A phenylalanine on one strand of the target, a DUF370 domain-containing protein from Bacillota, stands out at a site otherwise built largely from polar helices and an acidic loop. The binder is an antibody Fv. All structures and binding outcomes here are computed, not measured.

Target: MFIHLSNNESVSEKNIVGIFNLETASMQSDTREFLKQKQKELRTVSLGDDIPEAFVLCDDEYAETVYFTCISAKALAKRGQKAL

Starting design: VH: DVQLQESGPSLVKPSQTLSLTCSVTGDSIRGKMWSWIRKFPGNRLEYMGYVFTPRLLYYNPSLKSRISITRDTSKNQYYLDLNSVTTEDTATYYCANIALDYWGQGTLVTVSA VL: DIVLTQSPATLSVTPGNSVSLSCRASQSVSNYLHWYQQKSHESPRLLIKYASTRASGIPSRFRGRGRGTRFRLSINSVETEDFGMYFCQQDKTDHLTFGGGTKLEIK

Backbone model:
């Protein structure tokens, strides 16, 4: 049901639109422009103290939120498999 | 409230590197994108670029490989380095957030022999 | 590059009158067009974001409209504090650009 994005933050699996490796996904200009716009809309949450490795796009009924996490996209994907 | 303050030399010789610091207070720079902008004599504004992480950043193509924007989250500062300056780089330099709704005061940098 | 062309370059107005400033983009920027005011020796101040939304603390006499390539900033009943430079700015792409500005001055 829920996937932990940090020690203190989890999201409902059904609200997850995608899990992305930050470094490789941000090589695309469309992705950088998307992340820039989400920052401007104040729809981003930064988790942990290190450089983020992944971002998770969540969409509940009324808003899209981007979570930046220090947990890798591969590790987050494994957490989703176990939750299922 | 977020406050930004530019600091650095006001005079730089041609061919040297222009180095500026933006000190941010009232918010952490971690997890956010931060900009440099400059205003030339004659009121022309130029967006120079932004930094989010060492690998997620943008530089204006007109500045090509001369520009570097870096950050130090432990000091809550980010930096501009502009290499090989000429008199045409004389401008007022501003730091700002990505939405460009919080700006520093600006610092005039003159490039002169 | 997306070129923003502002007109007129200078606009002289008597306080109390209304004005309209133009910004034209060389290609569509959708609604990613923003307006700034800059007075002498000050940093730019955001007035309008996303073509038509006033930034926090901006008086209602400032109004923006437009989409795509044609944008206008209107100032109803200009006050003496409104004189200065006005810039449009687009951020549809990472390569953000500014217009050349319109100087609003007392007639």

Binder residues are marked heavy or light and numbered sequentially along each chain, rather than by an antibody convention. Unmarked residues belong to the target.

The first design combines heavy F52M and L56I in CDR-H2, where heavy Phe52 rests against Pro52 and Phe68, and heavy Leu56 against Leu22, Ser26 and Arg32. Against the running best, here the starting design, predicted binding is far weaker. No reliable pose emerges, perhaps because this patch needs the ring or the leucine's shape.

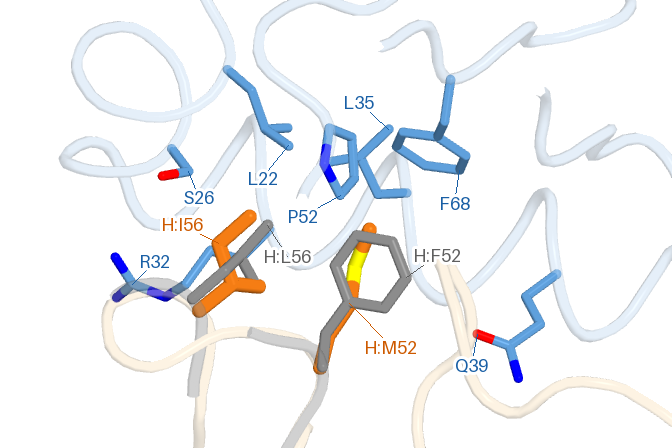
Heavy F52M and L56I near Leu22, Pro52 and Phe68, with old side chains gray, new ones orange and target residues blue. These views use one predicted model apiece and draw its polar contacts as dashes; a bond that most other predictions lack is treated as absent in the text.

Heavy M33A shortens a CDR-H1 side chain lying against Leu35, Lys36 and Gln39, while heavy L57K replaces one that grazes Arg32. Together they sharply reduce predicted binding. The complex has no dependable arrangement; lost packing and a positive charge near Arg32 are both plausible causes.

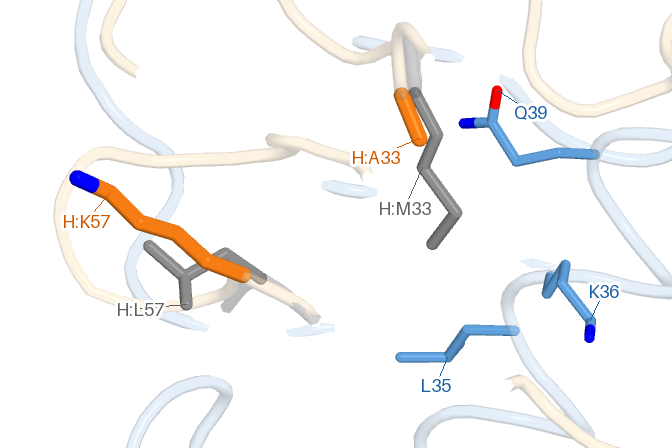
Heavy M33A and L57K laid onto the earlier pose, with Leu35, Lys36 and Gln39.

Heavy G31T and T53A alter a glycine whose backbone hydrogen-bonds to Gln39 and Ser46, and a threonine touching Ile51 and Pro52. By the model's reckoning this is a stronger binder, and it becomes the running best. Heavy Thr31 keeps the Gln39 bond and packs against Ser46, heavy Ala53 retains Pro52, and heavy Arg55 gains a backbone hydrogen bond to Ser26. Other contacts disappear, so the source of the gain is unclear.

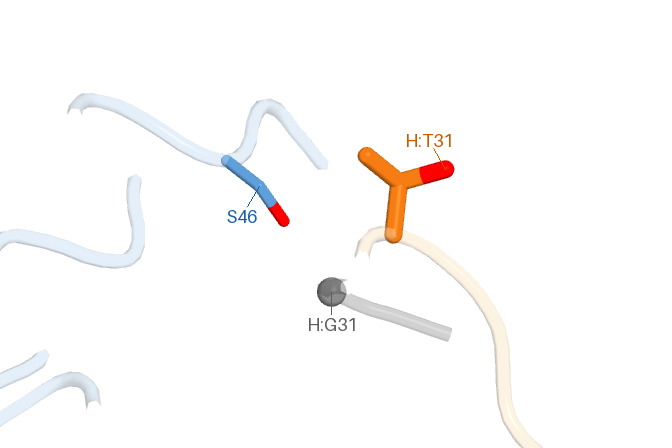
Heavy G31T beside Ser46.

Heavy K32R changes a residue at the edge of Gln39, and heavy F52L removes the ring next to Phe68. The variant is likely to bind far more loosely than the running best. It finds no credible pose, again suggesting a need for the ring.

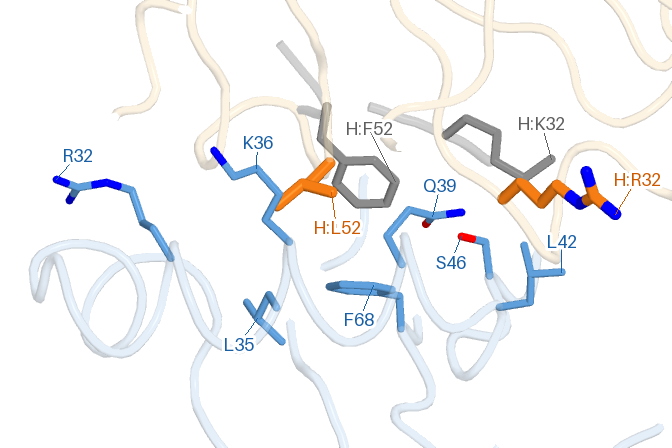
Heavy K32R and F52L with Gln39 and Phe68.

The next design carries heavy R30Q, M33N, Y50D and R55N. The original residues respectively contact Gly48 and Asp49, cover Leu35, Lys36 and Gln39, brush Arg32 and Lys36, and engage Glu23 and Ser26. This looks like a much worse binder in the prediction. Its placement is uncertain, possibly because it sheds both hydrophobic surface and positive charges facing acidic residues.

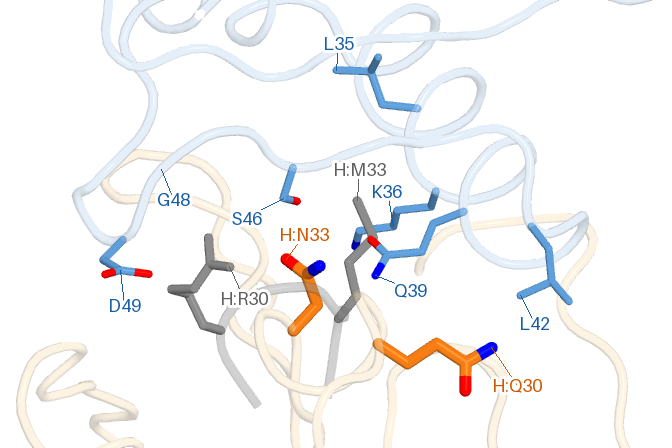
Heavy R30Q and M33N with Leu35, Gln39, Gly48 and Asp49.

Heavy A53D and light L96E put acids in place of an alanine on Pro52 and a CDR-L3 leucine just reaching Lys36. Predicted binding is tighter than for the running best, and both edits are kept. Light Glu96 forms salt bridges with Lys36 and Lys40, heavy Asp53 rests on Ile51, and heavy Tyr50 packs against Lys36. Pairing with the lysines, a helical turn apart, is the likeliest explanation, though neither edit is tested alone.

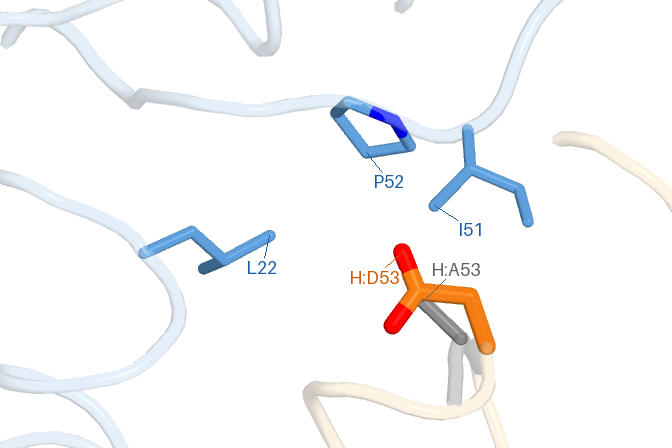
Heavy A53D with Leu22, Ile51 and Pro52.

Heavy F52I, R55K, L56V and A99Q come together. Heavy Phe52 touches Phe68; heavy Arg55 engages Glu23, Ser26 and Glu53; heavy Leu56 meets Arg32, Leu35 and Phe68; and heavy Ala99 skims Lys40. Their effect is a steep fall in modelled binding. No trustworthy pose results, perhaps because smaller, beta-branched side chains cover Phe68 poorly.

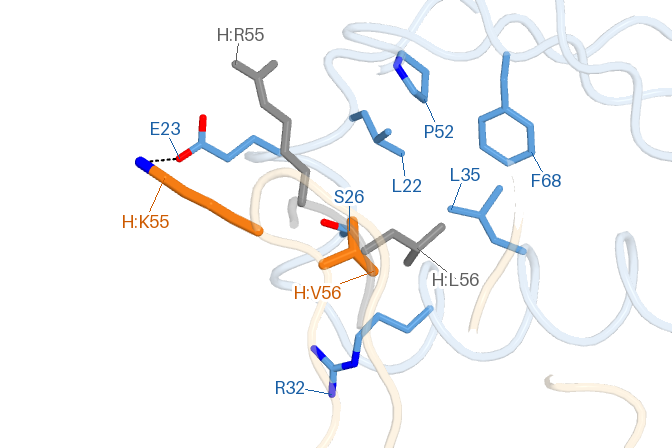
Heavy R55K and L56V with Glu23, Arg32, Leu35 and Phe68.

Heavy F52V replaces the ring on Phe68, and light T93H a residue whose backbone hydrogen-bonds to Lys36. The model judges this a far weaker binder. Its pose is unresolved, as with every nonaromatic replacement of heavy Phe52, though the histidine may contribute.

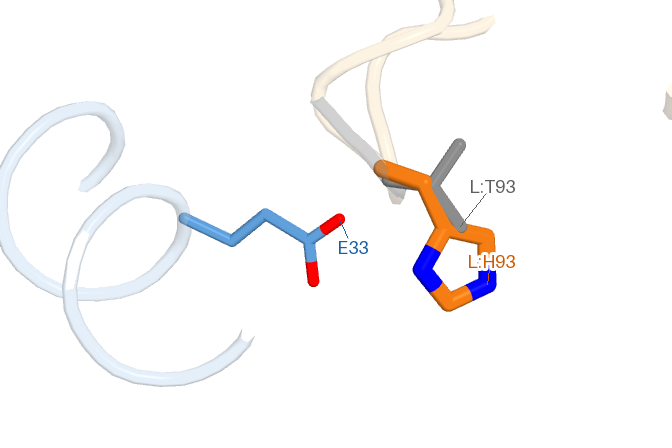
Light T93H beside Glu33.

Heavy T31I, M33A, D53T and I98L change residues contacting, in turn, Gln39 and Ser46; Leu35, Lys36 and Gln39; Ile51; and Lys36 and Lys40. Binding is expected to be much looser. Heavy Thr53 moves to Pro52 and heavy Leu98 adds Gln39, but heavy Ile31 and Ala33 lack the backbone bonds to Gln39. The alanine also leaves the helix less covered, a probable cost.

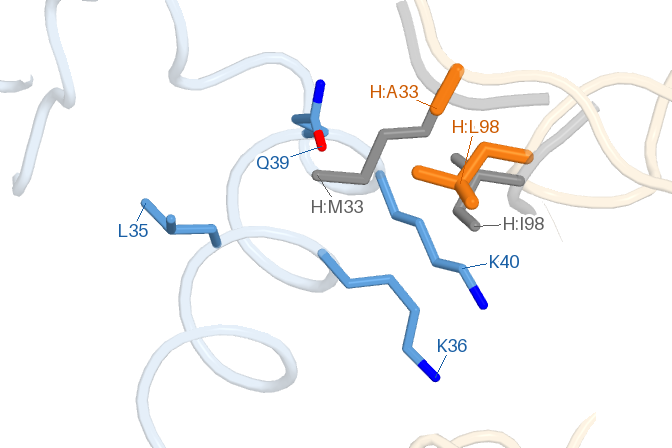
Heavy M33A and I98L with Leu35, Lys36, Gln39 and Lys40.

Heavy L56F enlarges the side chain on Arg32, Leu35 and Phe68, while light D91A removes an acid paired with Lys40. The computed result looks like a worse binder. Heavy Phe56 reaches Leu22 and Ser26 but leaves Phe68, and heavy Arg55 loses its bonds to Ser26 and Glu53. Light Ala91 keeps only the backbone bond to Gln37. Either a shifted loop or the missing salt bridge could be responsible.

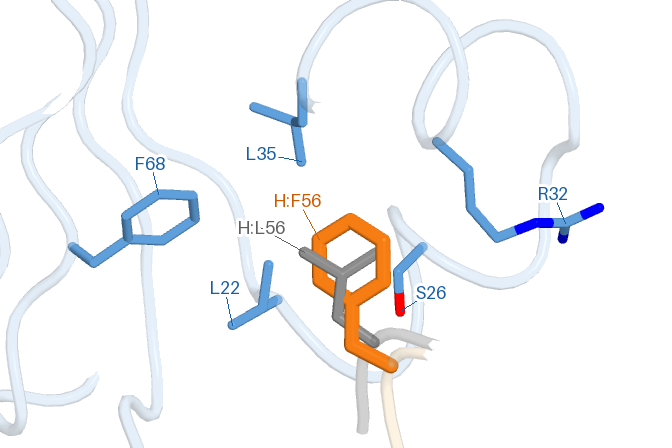
Heavy L56F with Leu22, Ser26, Arg32, Leu35 and Phe68.

Heavy R30D reverses a charge beside Gly48 and Asp49, and heavy F52Y adds a hydroxyl to the ring on Phe68. Predicted binding falls far below that of the running best. Heavy Tyr52 keeps Phe68 and hydrogen-bonds to Ser46, but heavy Asp30 leaves the acidic loop, and heavy Thr31 and Met33 lose their bonds to Gln39. Charge repulsion or the hydroxyl may displace CDR-H1.

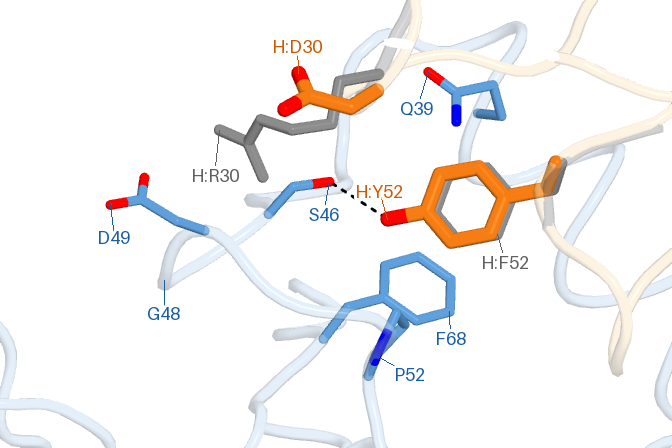
Heavy R30D and F52Y with Gln39, Ser46, Asp49 and Phe68.

Heavy T31G restores glycine beside Gln39 and Ser46, and heavy P54N replaces a proline on Ile51. These edits leave predicted binding about as it was and are not kept. Heavy Gly31 regains its Ser46 bond and heavy Phe52 returns to Pro52, while heavy Asp53 and Asn54 let go of Ile51. Gains and losses may cancel.

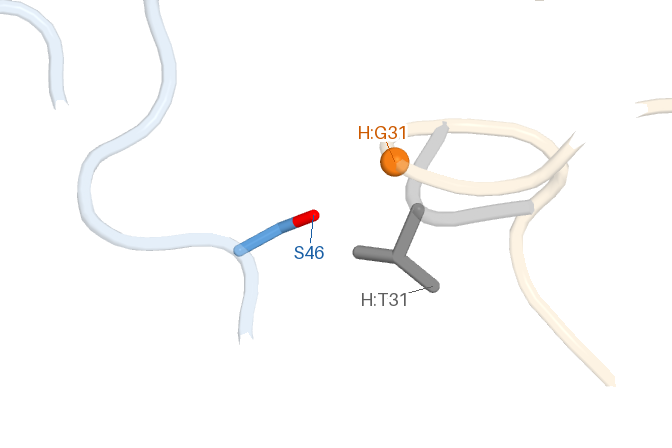
Heavy T31G next to Ser46.

Heavy T31G recurs with heavy P54R, heavy R55K and light A55V. The heavy proline touches Ile51, the heavy arginine engages Glu23, Ser26 and Glu53, and the light alanine has no lasting target contact. The model rates this a stronger binder, making it the running best. Heavy Lys55 keeps those partners, adds packing against Leu22 and Ile51, and hydrogen-bonds to the Pro52 backbone. Heavy Arg54 holds Ile51, heavy Gly31 holds Gln39, and light Val55 stays clear of the target. The slimmer lysine plausibly fits better, although it is not isolated and earlier appears in a much weaker prediction that lacks heavy Phe52.

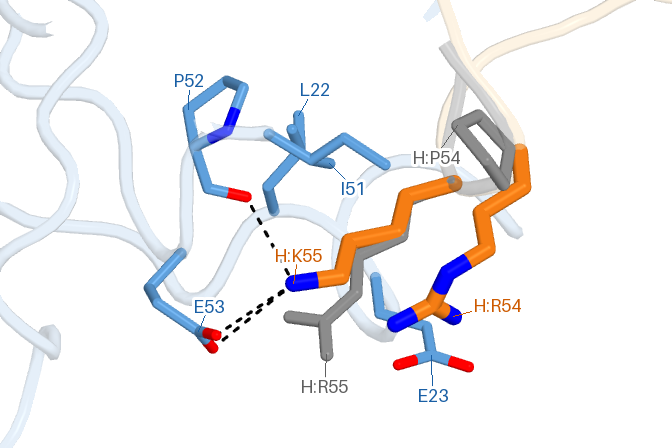
Heavy P54R and R55K with Leu22, Glu23, Ile51, Pro52 and Glu53.

Heavy K32Q, which alters a marginal contact with Gln39, joins heavy M33A, D53T and I98L, whose original residues touch Leu35, Lys36, Gln39, Lys40 and Ile51. Much looser binding is predicted. Heavy Thr53 adds Pro52 and heavy Leu98 adds Gln39, yet heavy Gln32 loses contact, heavy Ala33 hardly reaches the helix, and the backbone bonds to Gln39 vanish again. The missing methionine is a likely cause.

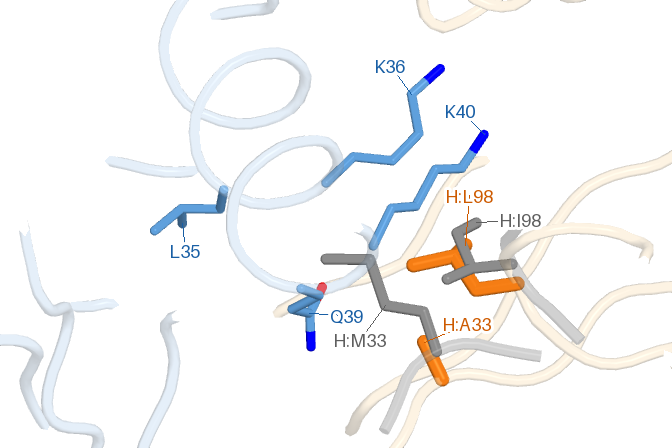
Heavy M33A and I98L against Leu35, Lys36, Gln39 and Lys40.

Heavy R30F and D53N remove charges from residues contacting Asp49 and Ile51, respectively. In the model, the variant looks neither better nor worse, so the running best stands. Heavy Phe30 lies across Ser46, Gly48 and Asp49, and heavy Asn53 keeps Ile51. Neither charge appears essential when packing is maintained.

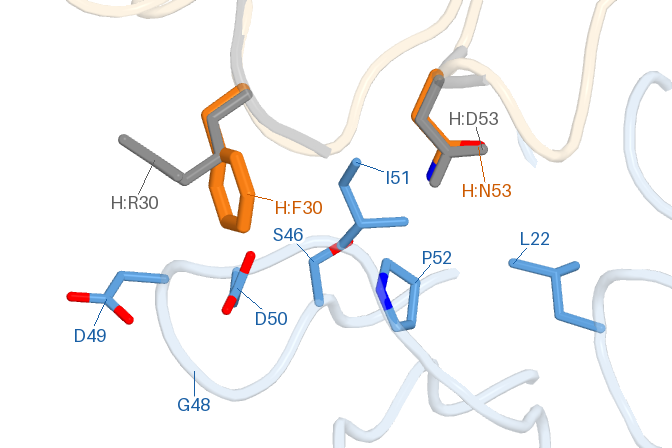
Heavy R30F and D53N with Ser46, Gly48, Asp49 and Ile51.

Heavy D53S, R54P and K55R rework the stretch on Ile51, including the lysine paired with Glu53, while light E96V removes the acid bridging Lys36 and Lys40. Relative to the running best, predicted binding is far weaker. Heavy Pro54 keeps Ile51, but heavy Ser53 only grazes it, and heavy Arg55 pairs with Glu23 while losing Ile51, Pro52 and Glu53. Light Val96 cannot form salt bridges. Losses on both chains probably add up.

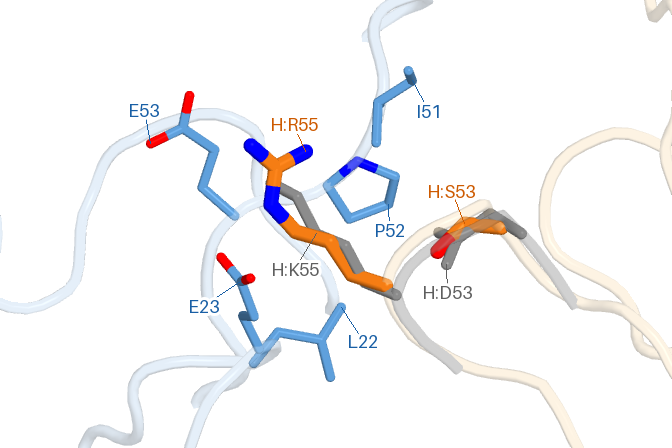
Heavy D53S and K55R with Leu22, Glu23, Ile51, Pro52 and Glu53.

The best design overall carries heavy T53D, P54R and R55K with light A55V and L96E; heavy position 31 is back to glycine. It is predicted to bind far better than the start, with a confidently modelled interface.

Final design: VH: DVQLQESGPSLVKPSQTLSLTCSVTGDSIRGKMWSWIRKFPGNRLEYMGYVFDRKLLYYNPSLKSRISITRDTSKNQYYLDLNSVTTEDTATYYCANIALDYWGQGTLVTVSA VL: DIVLTQSPATLSVTPGNSVSLSCRASQSVSNYLHWYQQKSHESPRLLIKYASTRVSGIPSRFRGRGRGTRFRLSINSVETEDFGMYFCQQDKTDHETFGGGTKLEIK

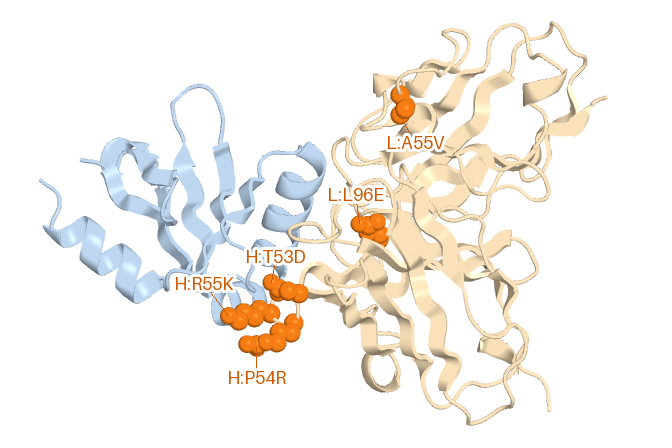
The final complex, with the target pale blue, the binder pale orange and side chains that differ from the start as orange spheres.

The predictions favor hydrophobic packing flanked by matched charges, although every edit is assessed in combination. Heavy position 52 suits phenylalanine against Pro52 and Phe68, heavy 56 leucine against Leu22, Arg32 and Leu35, and heavy 33 methionine along Leu35, Lys36 and Gln39, with the CDR-H1 backbone bonded to Gln39. Acids at light 91, 94 and 96 complement Arg32, Lys36 and Lys40, with heavy Ile98 packed against the lysines. Lysine at heavy 55 reaches Glu53 and the Pro52 backbone. Heavy 30, 31, 53 and 54 tolerate more variety. The predictions argue against replacing heavy Phe52, shortening heavy Met33, placing an acid at heavy 30 near Asp49, and removing the light-chain acids that face the target's lysines.